The target was a cupin domain-containing protein from Vibrio, possibly one domain of it: MNLFYEADNHPWEYLGNGLKRKVVSLTKDLMAVHLCFDKGAVGAVYDHTVQEQIGYVVKGSFEVEVDGNKQILNAGDAFMAHRHLEKGAKSLEHDSVLLDLVNPH

The starting antibody Fv, numbered sequentially along each chain, was: VH: EVQLVESGGGLVQPGGSLRLSCAASGFTIDGYEMHWVRQAPGKGLEWVASIFPGEGSTSYADSVKGRFTISADTSKNTAYLQMNSLRAEDTAVYYCARATLLFHGTYPAWGIDYWGQGTLVTVSS VL: DIQMTQSPSSLSASVGDRVTITCRASQSDSYRIAWYQQKPGKAPKLLIYSISTLLSGVPSRFSGSRSGTDFTLTISSLQPEDFATYYCQQDYSGLYTFGQGTKVEIK

Computed backbone of the complex, before any changes:
């Protein structure tokens, strides 16, 4: 069991469409991940998700939409989305990074 | 190549106990969710229990809570199911299965992607 | 507890038919839905996860969809290798529940 995350020891996994990730931490019920976005790349919006999500902007900036409400978030800013809310994020700068906390159950 | 090999099944009387083993190869179990799923003869699939060996957290179906214990030994790359107070309705083929993180976009879910061949447990007087 | 009500329990069909199998979730807010295929004497095989995403290597004639709490597996043109039993499965907060199964038989 690895209790510590050292980012330089983990390569990025390319997801396509201008997105890549590094898994920061994983428990049965909680996943933390760094998502890195090309400028203009968009995270998918899901209808009827059972996930609660916290997104924290590590670097760069995003236009974030939660339940039809849009806001620009910069490094240090965060959003939360309850289950079943439509949500998405669009990167406004190259190599913007979001720390994404989700429940995979 | 991912493989899961179950063992420890057999004939046991009601009220008895058995311990099933699931030896995993081709991956290390501490990054995955390990499951037991059973199928009574001629019946459908019934989920029994899960463990995430990297953390040690477990979940159980209501039908087995208090009687069955799932565990794992990451040094042996093996998951176990301790079955106590067995009943006739526990008679089934018991499958070991692995769940991995599967993604739809950036959204993860655990999905059971590999299954063993099963081991038969018969609970009969 | 959480229930997945699967219908029909069996159906007969010919090669080339469009086949539709439905599961209804008892919990209105749970949508981690997967579909499995099982042939006699074999372990199940995952086809679809997250309602509609095909696992790599699964033929495109399989599709999954949702309408409210009803989840549907569709086989657009049934092939000989598709005669099997199909199970839906829900993951609700780490508790897994299978439907009762649908046996697809040759007509």

All structures and outcomes here are computed predictions, not measurements of binding.

## Variant 1

Heavy-chain F52E with light-chain S30Y gave a poorer predicted binder than the start. Phe52, in CDR-H2, had packed against target Leu26, Thr27 and Lys28, while Ser30 only grazed target Val50. No reliable pose emerged, though losing the aromatic packing was a plausible cause.

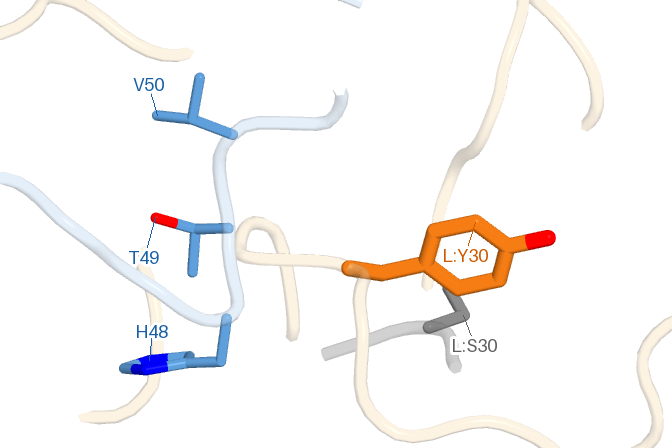
Light-chain S30Y near target His48, Thr49 and Val50, with the old side chain gray, the new orange and the target blue. Each close-up shows one of several predicted models, with close polar atoms joined by dashes; the text counts only contacts that most of the models share.

## Variant 2

With heavy-chain A109T and light-chain S93Y, the modelled interface improved, making this the current lead. Ser93 in CDR-L3 had hardly reached target His105, whereas the longer tyrosine packed on and hydrogen-bonded to target Arg83. Thr109, like the alanine, only brushed target Pro104, so the tyrosine seemed the likelier contributor.

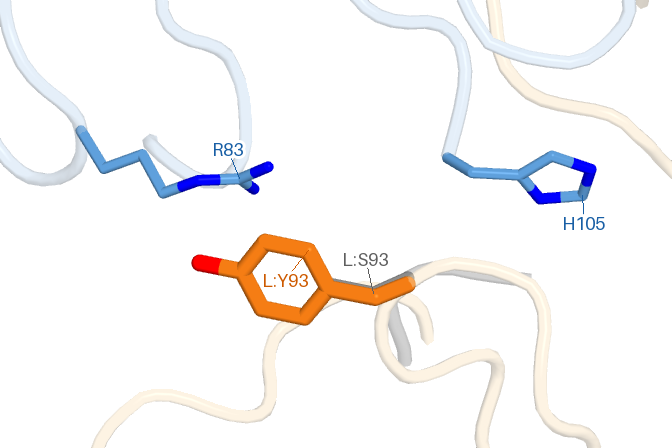
Light-chain S93Y with target Arg83 and His105.

## Variant 3

Heavy-chain D30N/E55D left predicted affinity about level and was not kept. The shorter Asp55 gave up packing on target Thr27 but retained the hydrogen bond to the target Lys28 backbone. Position 30 lost only a marginal contact with target Met1.

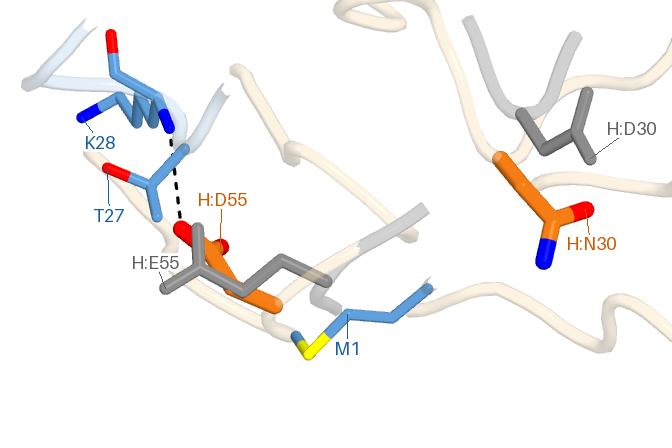
Heavy-chain D30N/E55D near target Met1, Thr27 and Lys28.

## Variant 4

Heavy-chain D30Q/S57V plus light-chain G94K was expected to reduce affinity sharply. The original residues had merely skimmed target Met1, Lys28 and His105, respectively. Without a trustworthy pose, contacts could not explain the drop.

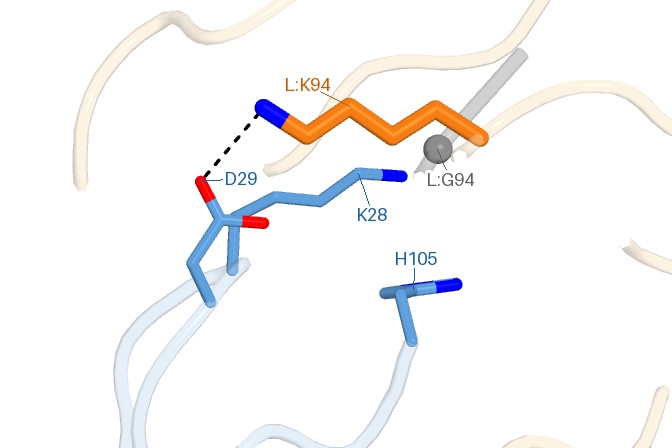
Light-chain G94K near target Lys28, Asp29 and His105.

## Variant 5

Heavy-chain F52H/F103Y and light-chain Y31S together were predicted to be very harmful. Three packing aromatics changed at once: Phe52 on target residues 26–28, Phe103 on target Arg21 and Met31, and Tyr31 on target Val50 and His84. The pose was too uncertain to single one out.

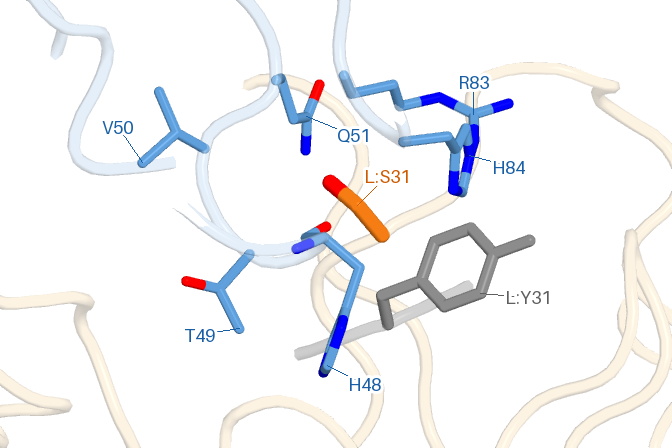
Light-chain Y31S near target Val50, Arg83 and His84.

## Variant 6

Heavy-chain Y107E/P108V with light-chain R32N was predicted to be harmless but no advance, and the current lead stood. In CDR-H3, Glu107 traded tyrosine's packing on target Tyr46 for a salt bridge to target Lys87 and a hydrogen bond to the target Val50 backbone. Val108 still touched target Met31 but no longer Val102 or Pro104. Asn32 lost arginine's hydrogen bonds to the backbone of target residues 103–105. Gains and losses may have cancelled.

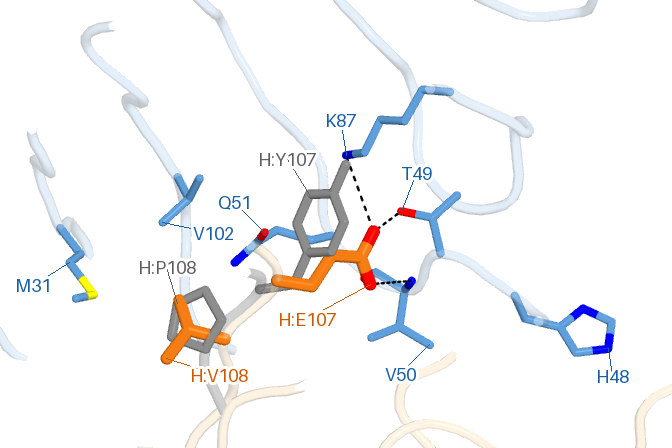
Heavy-chain Y107E/P108V with target Met31, Val50, Gln51 and Lys87.

## Variant 7

Heavy-chain F103W/Y107D was expected to enhance affinity and became the current lead. Trp103 laid a larger ring on the same target residues, Arg21 and Met31. Asp107 left target Tyr46, hydrogen-bonded to target Gln51 and formed a salt bridge with target Lys87, suggesting that an acid suited this polar spot. Heavy-chain His104 and Pro108 lost some contacts, and neither change was tested alone.

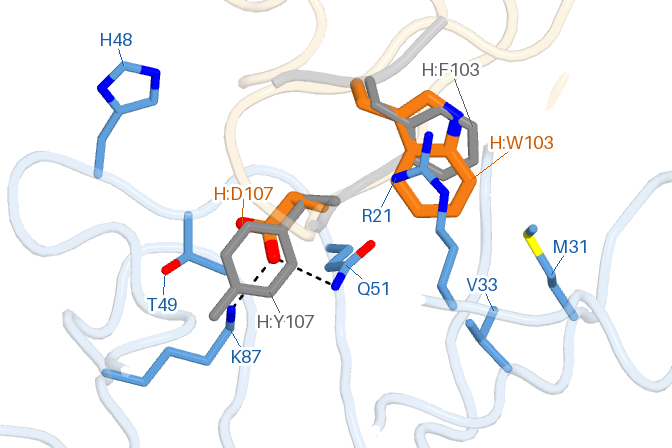
Heavy-chain F103W/Y107D with target Arg21, Met31, Gln51 and Lys87.

## Variant 8

Light-chain D91E/Y96R was expected to be a weaker binder. Glu91 preserved the hydrogen bond and packing with target His105, but Arg96 scarcely touched that histidine, where tyrosine had packed. Losing the ring contact may have mattered, as may heavy-chain Asp107's lost hydrogen bond to target Gln51.

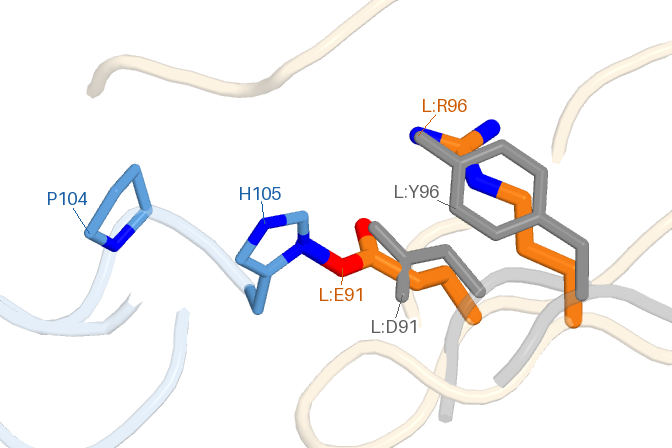
Light-chain D91E/Y96R beside target Pro104 and His105.

## Variant 9

After heavy-chain F52L/S59R and light-chain G94F, the modelled interface deteriorated greatly. Leu52 still covered target residues 26–28, and Phe94 packed on target Lys28, but Arg59 lost serine's hydrogen bond to that lysine. The pose shifted, perhaps through crowding, and CDR-H3 lost packing on target Leu26, Met31 and Leu35.

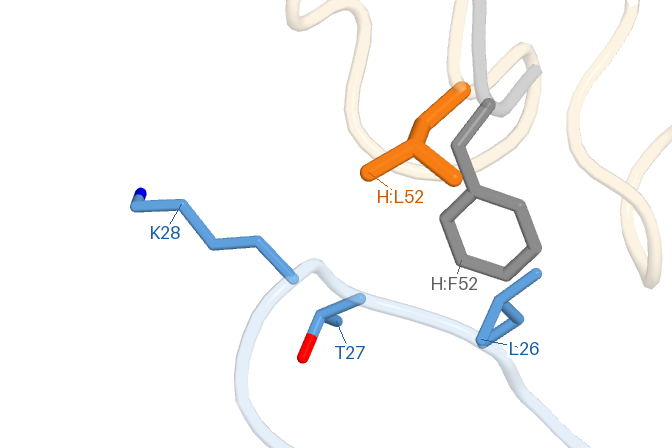
Heavy-chain F52L at target Leu26, Thr27 and Lys28, with the old binder overlaid on the new pose.

## Variant 10

Heavy-chain S57K/L101I with light-chain Y31S produced a much better predicted binder, the new current lead. Lys57 kept serine's packing on target Lys28 and added a salt bridge to target Asp29. Ile101 extended leucine's hydrophobic contacts from target Leu26 and Met31 to Pro104, and heavy-chain Trp103 reached target Val33. Ser31 surrendered its packing on target Val50 and His84, so that tyrosine appeared dispensable.

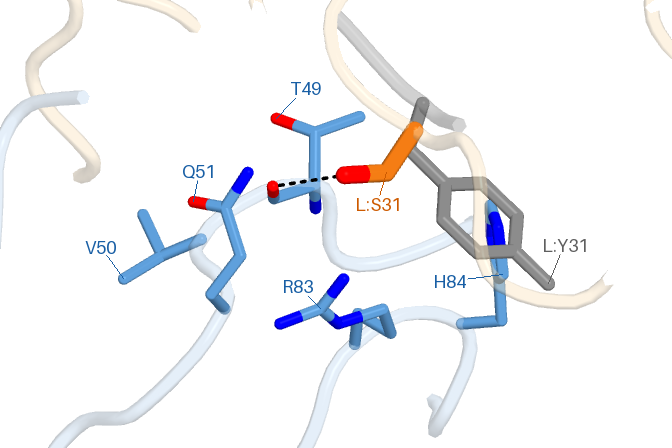
Light-chain Y31S near target Thr49, Val50, Arg83 and His84.

## Variant 11

Heavy-chain T58R/P108F plus light-chain Y92L was expected to be a far weaker binder. Phe108 added target Gln51 and Pro104 to proline's contacts, yet heavy-chain Trp103 lost target Val33 and heavy-chain Asp107 lost its salt bridge. The bulky ring may have disturbed the loop. Positions 58 and 92 made little contact before or after.

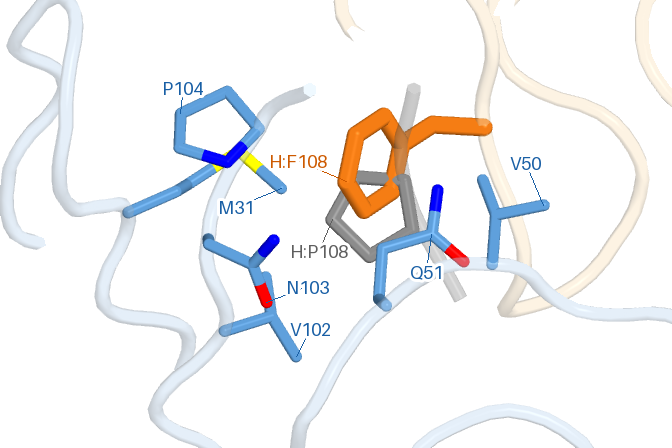
Heavy-chain P108F among target Met31, Gln51, Val102 and Pro104.

## Variant 12

Heavy-chain F52Y/G54L was predicted to be severely harmful, and no dependable pose was found. It added a hydroxyl to the ring lying on target residues 26–28 and a bulky side chain near target Met1. Either might have fitted poorly in CDR-H2.

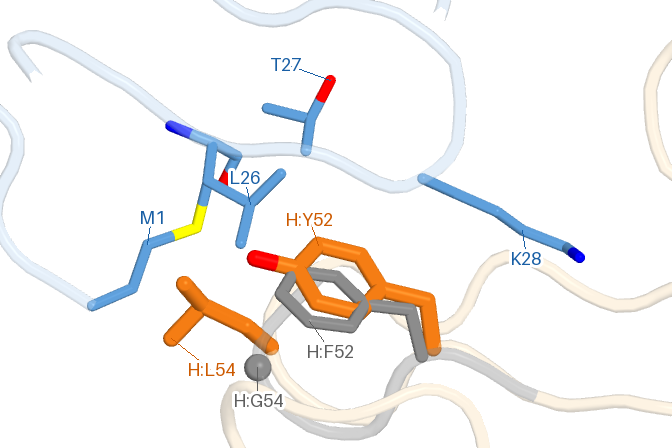
Heavy-chain F52Y/G54L near target Met1, Leu26, Thr27 and Lys28, overlaid on the earlier design's pose.

## Variant 13

Light-chain R32Q/I51Q made little difference to predicted affinity and was set aside. Gln32 lost arginine's packing and hydrogen bonds along target residues 103–105, while position 51 stayed peripheral. Despite its many contacts, Arg32 seemed to offer little net benefit.

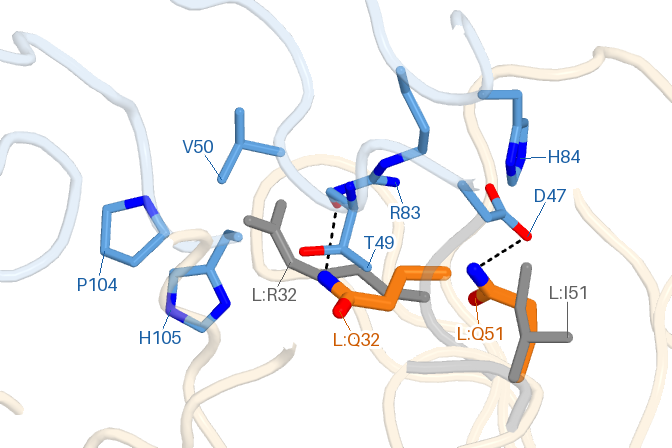
Light-chain R32Q/I51Q near target Asp47, Val50, Arg83, His84 and His105.

## Variant 14

Heavy-chain E55L/G105Y yielded a much poorer predicted binder, in a different pose. Leucine's side chain could not replace glutamate's hydrogen bond to the target Lys28 backbone and lay against target Asn17 instead. Tyr105 packed on target Leu26 and Met31, where glycine had only grazed target Arg21. The lost bond or the added bulk could have driven the move.

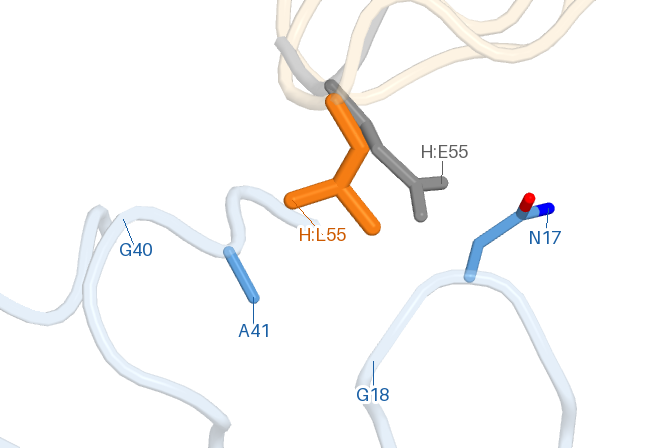
Heavy-chain E55L near target Asn17 and Gly18, with the old binder overlaid on the new pose.

## Variant 15

Heavy-chain P108A with light-chain I51T/G94I was expected to reduce affinity steeply. Pro108 had packed on target Met31 and Val102, while the other two had minimal contact. With no credible pose the cause stayed open, although every variant replacing Gly94 had fared badly.

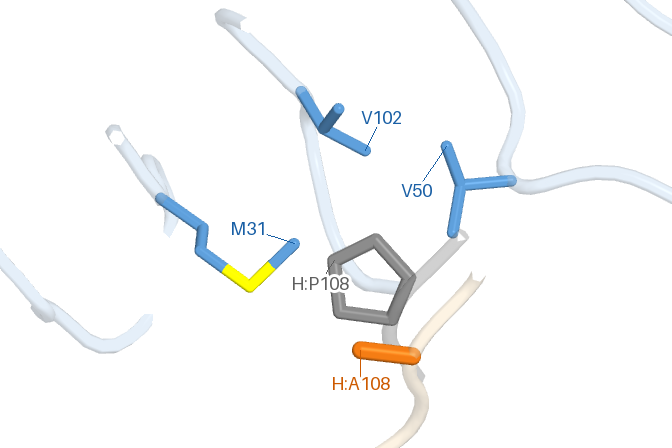
Heavy-chain P108A near target Met31, Val50 and Val102.

## Variant 16

Heavy-chain T106N and light-chain R32L were predicted to be neutral, leaving the current lead in place. Asn106 packed on target Leu35 as threonine had. Leu32 kept contact with target Val50 and His105 without arginine's hydrogen bonds, which again looked unnecessary.

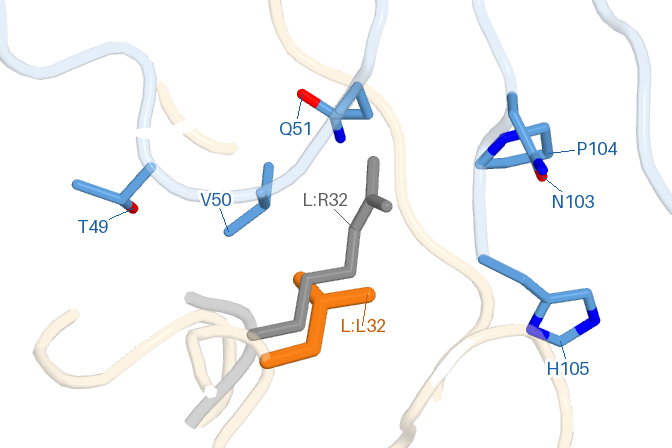
Light-chain R32L beside target Val50, Pro104 and His105.

## Variant 17

Heavy-chain E55D with light-chain R32A/L95I was expected to be a stronger binder and became the current lead. Asp55 retained the bond to the target Lys28 backbone, and position 95 still made no lasting contact. Ala32 shed nearly all of arginine's contacts, while heavy-chain His104 gained packing on target His48 and Val50, and heavy-chain Asp107 bonded to the target Val50 backbone. The small residue may have made room for CDR-H3.

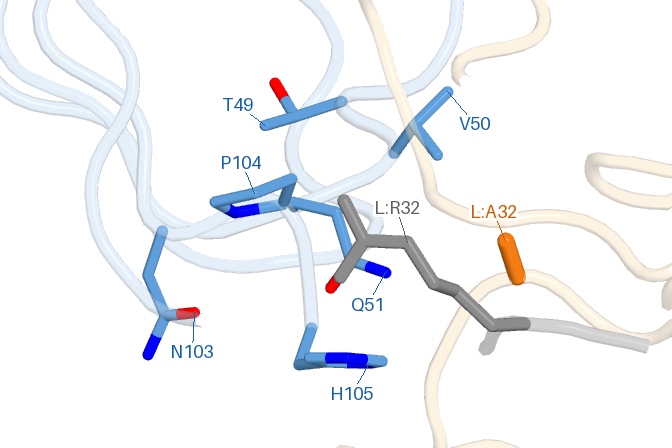
Light-chain R32A near target Val50, Gln51, Pro104 and His105.

## Variant 18

With heavy-chain T109G and light-chain S50D/Y96R, the modelled interface deteriorated markedly. Thr109 had by now packed on target Val50 and hydrogen-bonded to target Gln51 and the Pro104 backbone, all of which glycine lost. Asp50 lost a backbone hydrogen bond to target His48, and Arg96 again failed to pack on target His105.

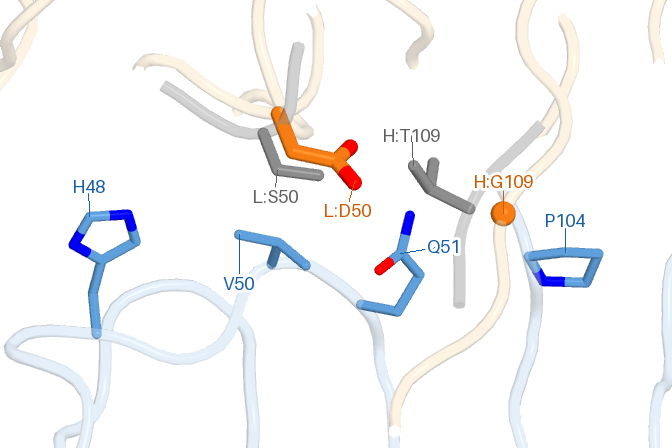
Heavy-chain T109G and light-chain S50D with target His48, Val50, Gln51 and Pro104.

## The resulting design

Variant 17 was the best overall, a far better predicted binder than the start, with a confidently modelled interface. It carried heavy-chain E55D/S57K/L101I/F103W/Y107D/A109T and light-chain Y31S/R32A/S93Y/L95I.

Its sequence was: VH: EVQLVESGGGLVQPGGSLRLSCAASGFTIDGYEMHWVRQAPGKGLEWVASIFPGDGKTSYADSVKGRFTISADTSKNTAYLQMNSLRAEDTAVYYCARATILWHGTDPTWGIDYWGQGTLVTVSS VL: DIQMTQSPSSLSASVGDRVTITCRASQSDSSAIAWYQQKPGKAPKLLIYSISTLLSGVPSRFSGSRSGTDFTLTISSLQPEDFATYYCQQDYYGIYTFGQGTKVEIK

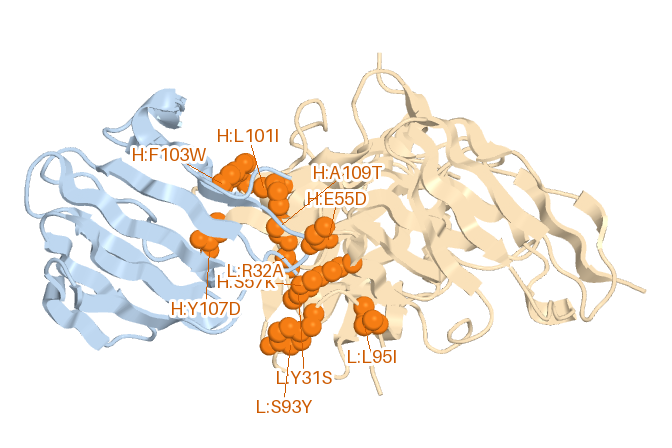
The final complex, with the target pale blue, the binder pale orange and changed side chains as orange spheres.

## What the predictions favored

The predictions favored hydrophobic heavy-chain residues on the target's strands: Ile101, Trp103, Pro108 and the unchanged Trp110 covered Leu26, Met31, Val33 and Val102. Heavy-chain Asp107 supplied an acid for target Lys87, and Thr109 a small hydrogen-bonding group for target Gln51.

Around target Lys28, the favored heavy-chain residues were Phe52, an acid at 55 and Lys57, although the last one's salt bridge was absent from the final model. Target His105 was held by heavy-chain Glu33 and Trp110 and light-chain Asp91 and Tyr96. Light-chain Tyr93 reached target Arg83, while small residues sufficed at light-chain 31 and 32.

The predictions argued against replacing heavy-chain Phe52 or light-chain Gly94 and Tyr96, and against putting bulk at heavy-chain 54, 105 or 108. These preferences remain inferences, because every variant combined several changes.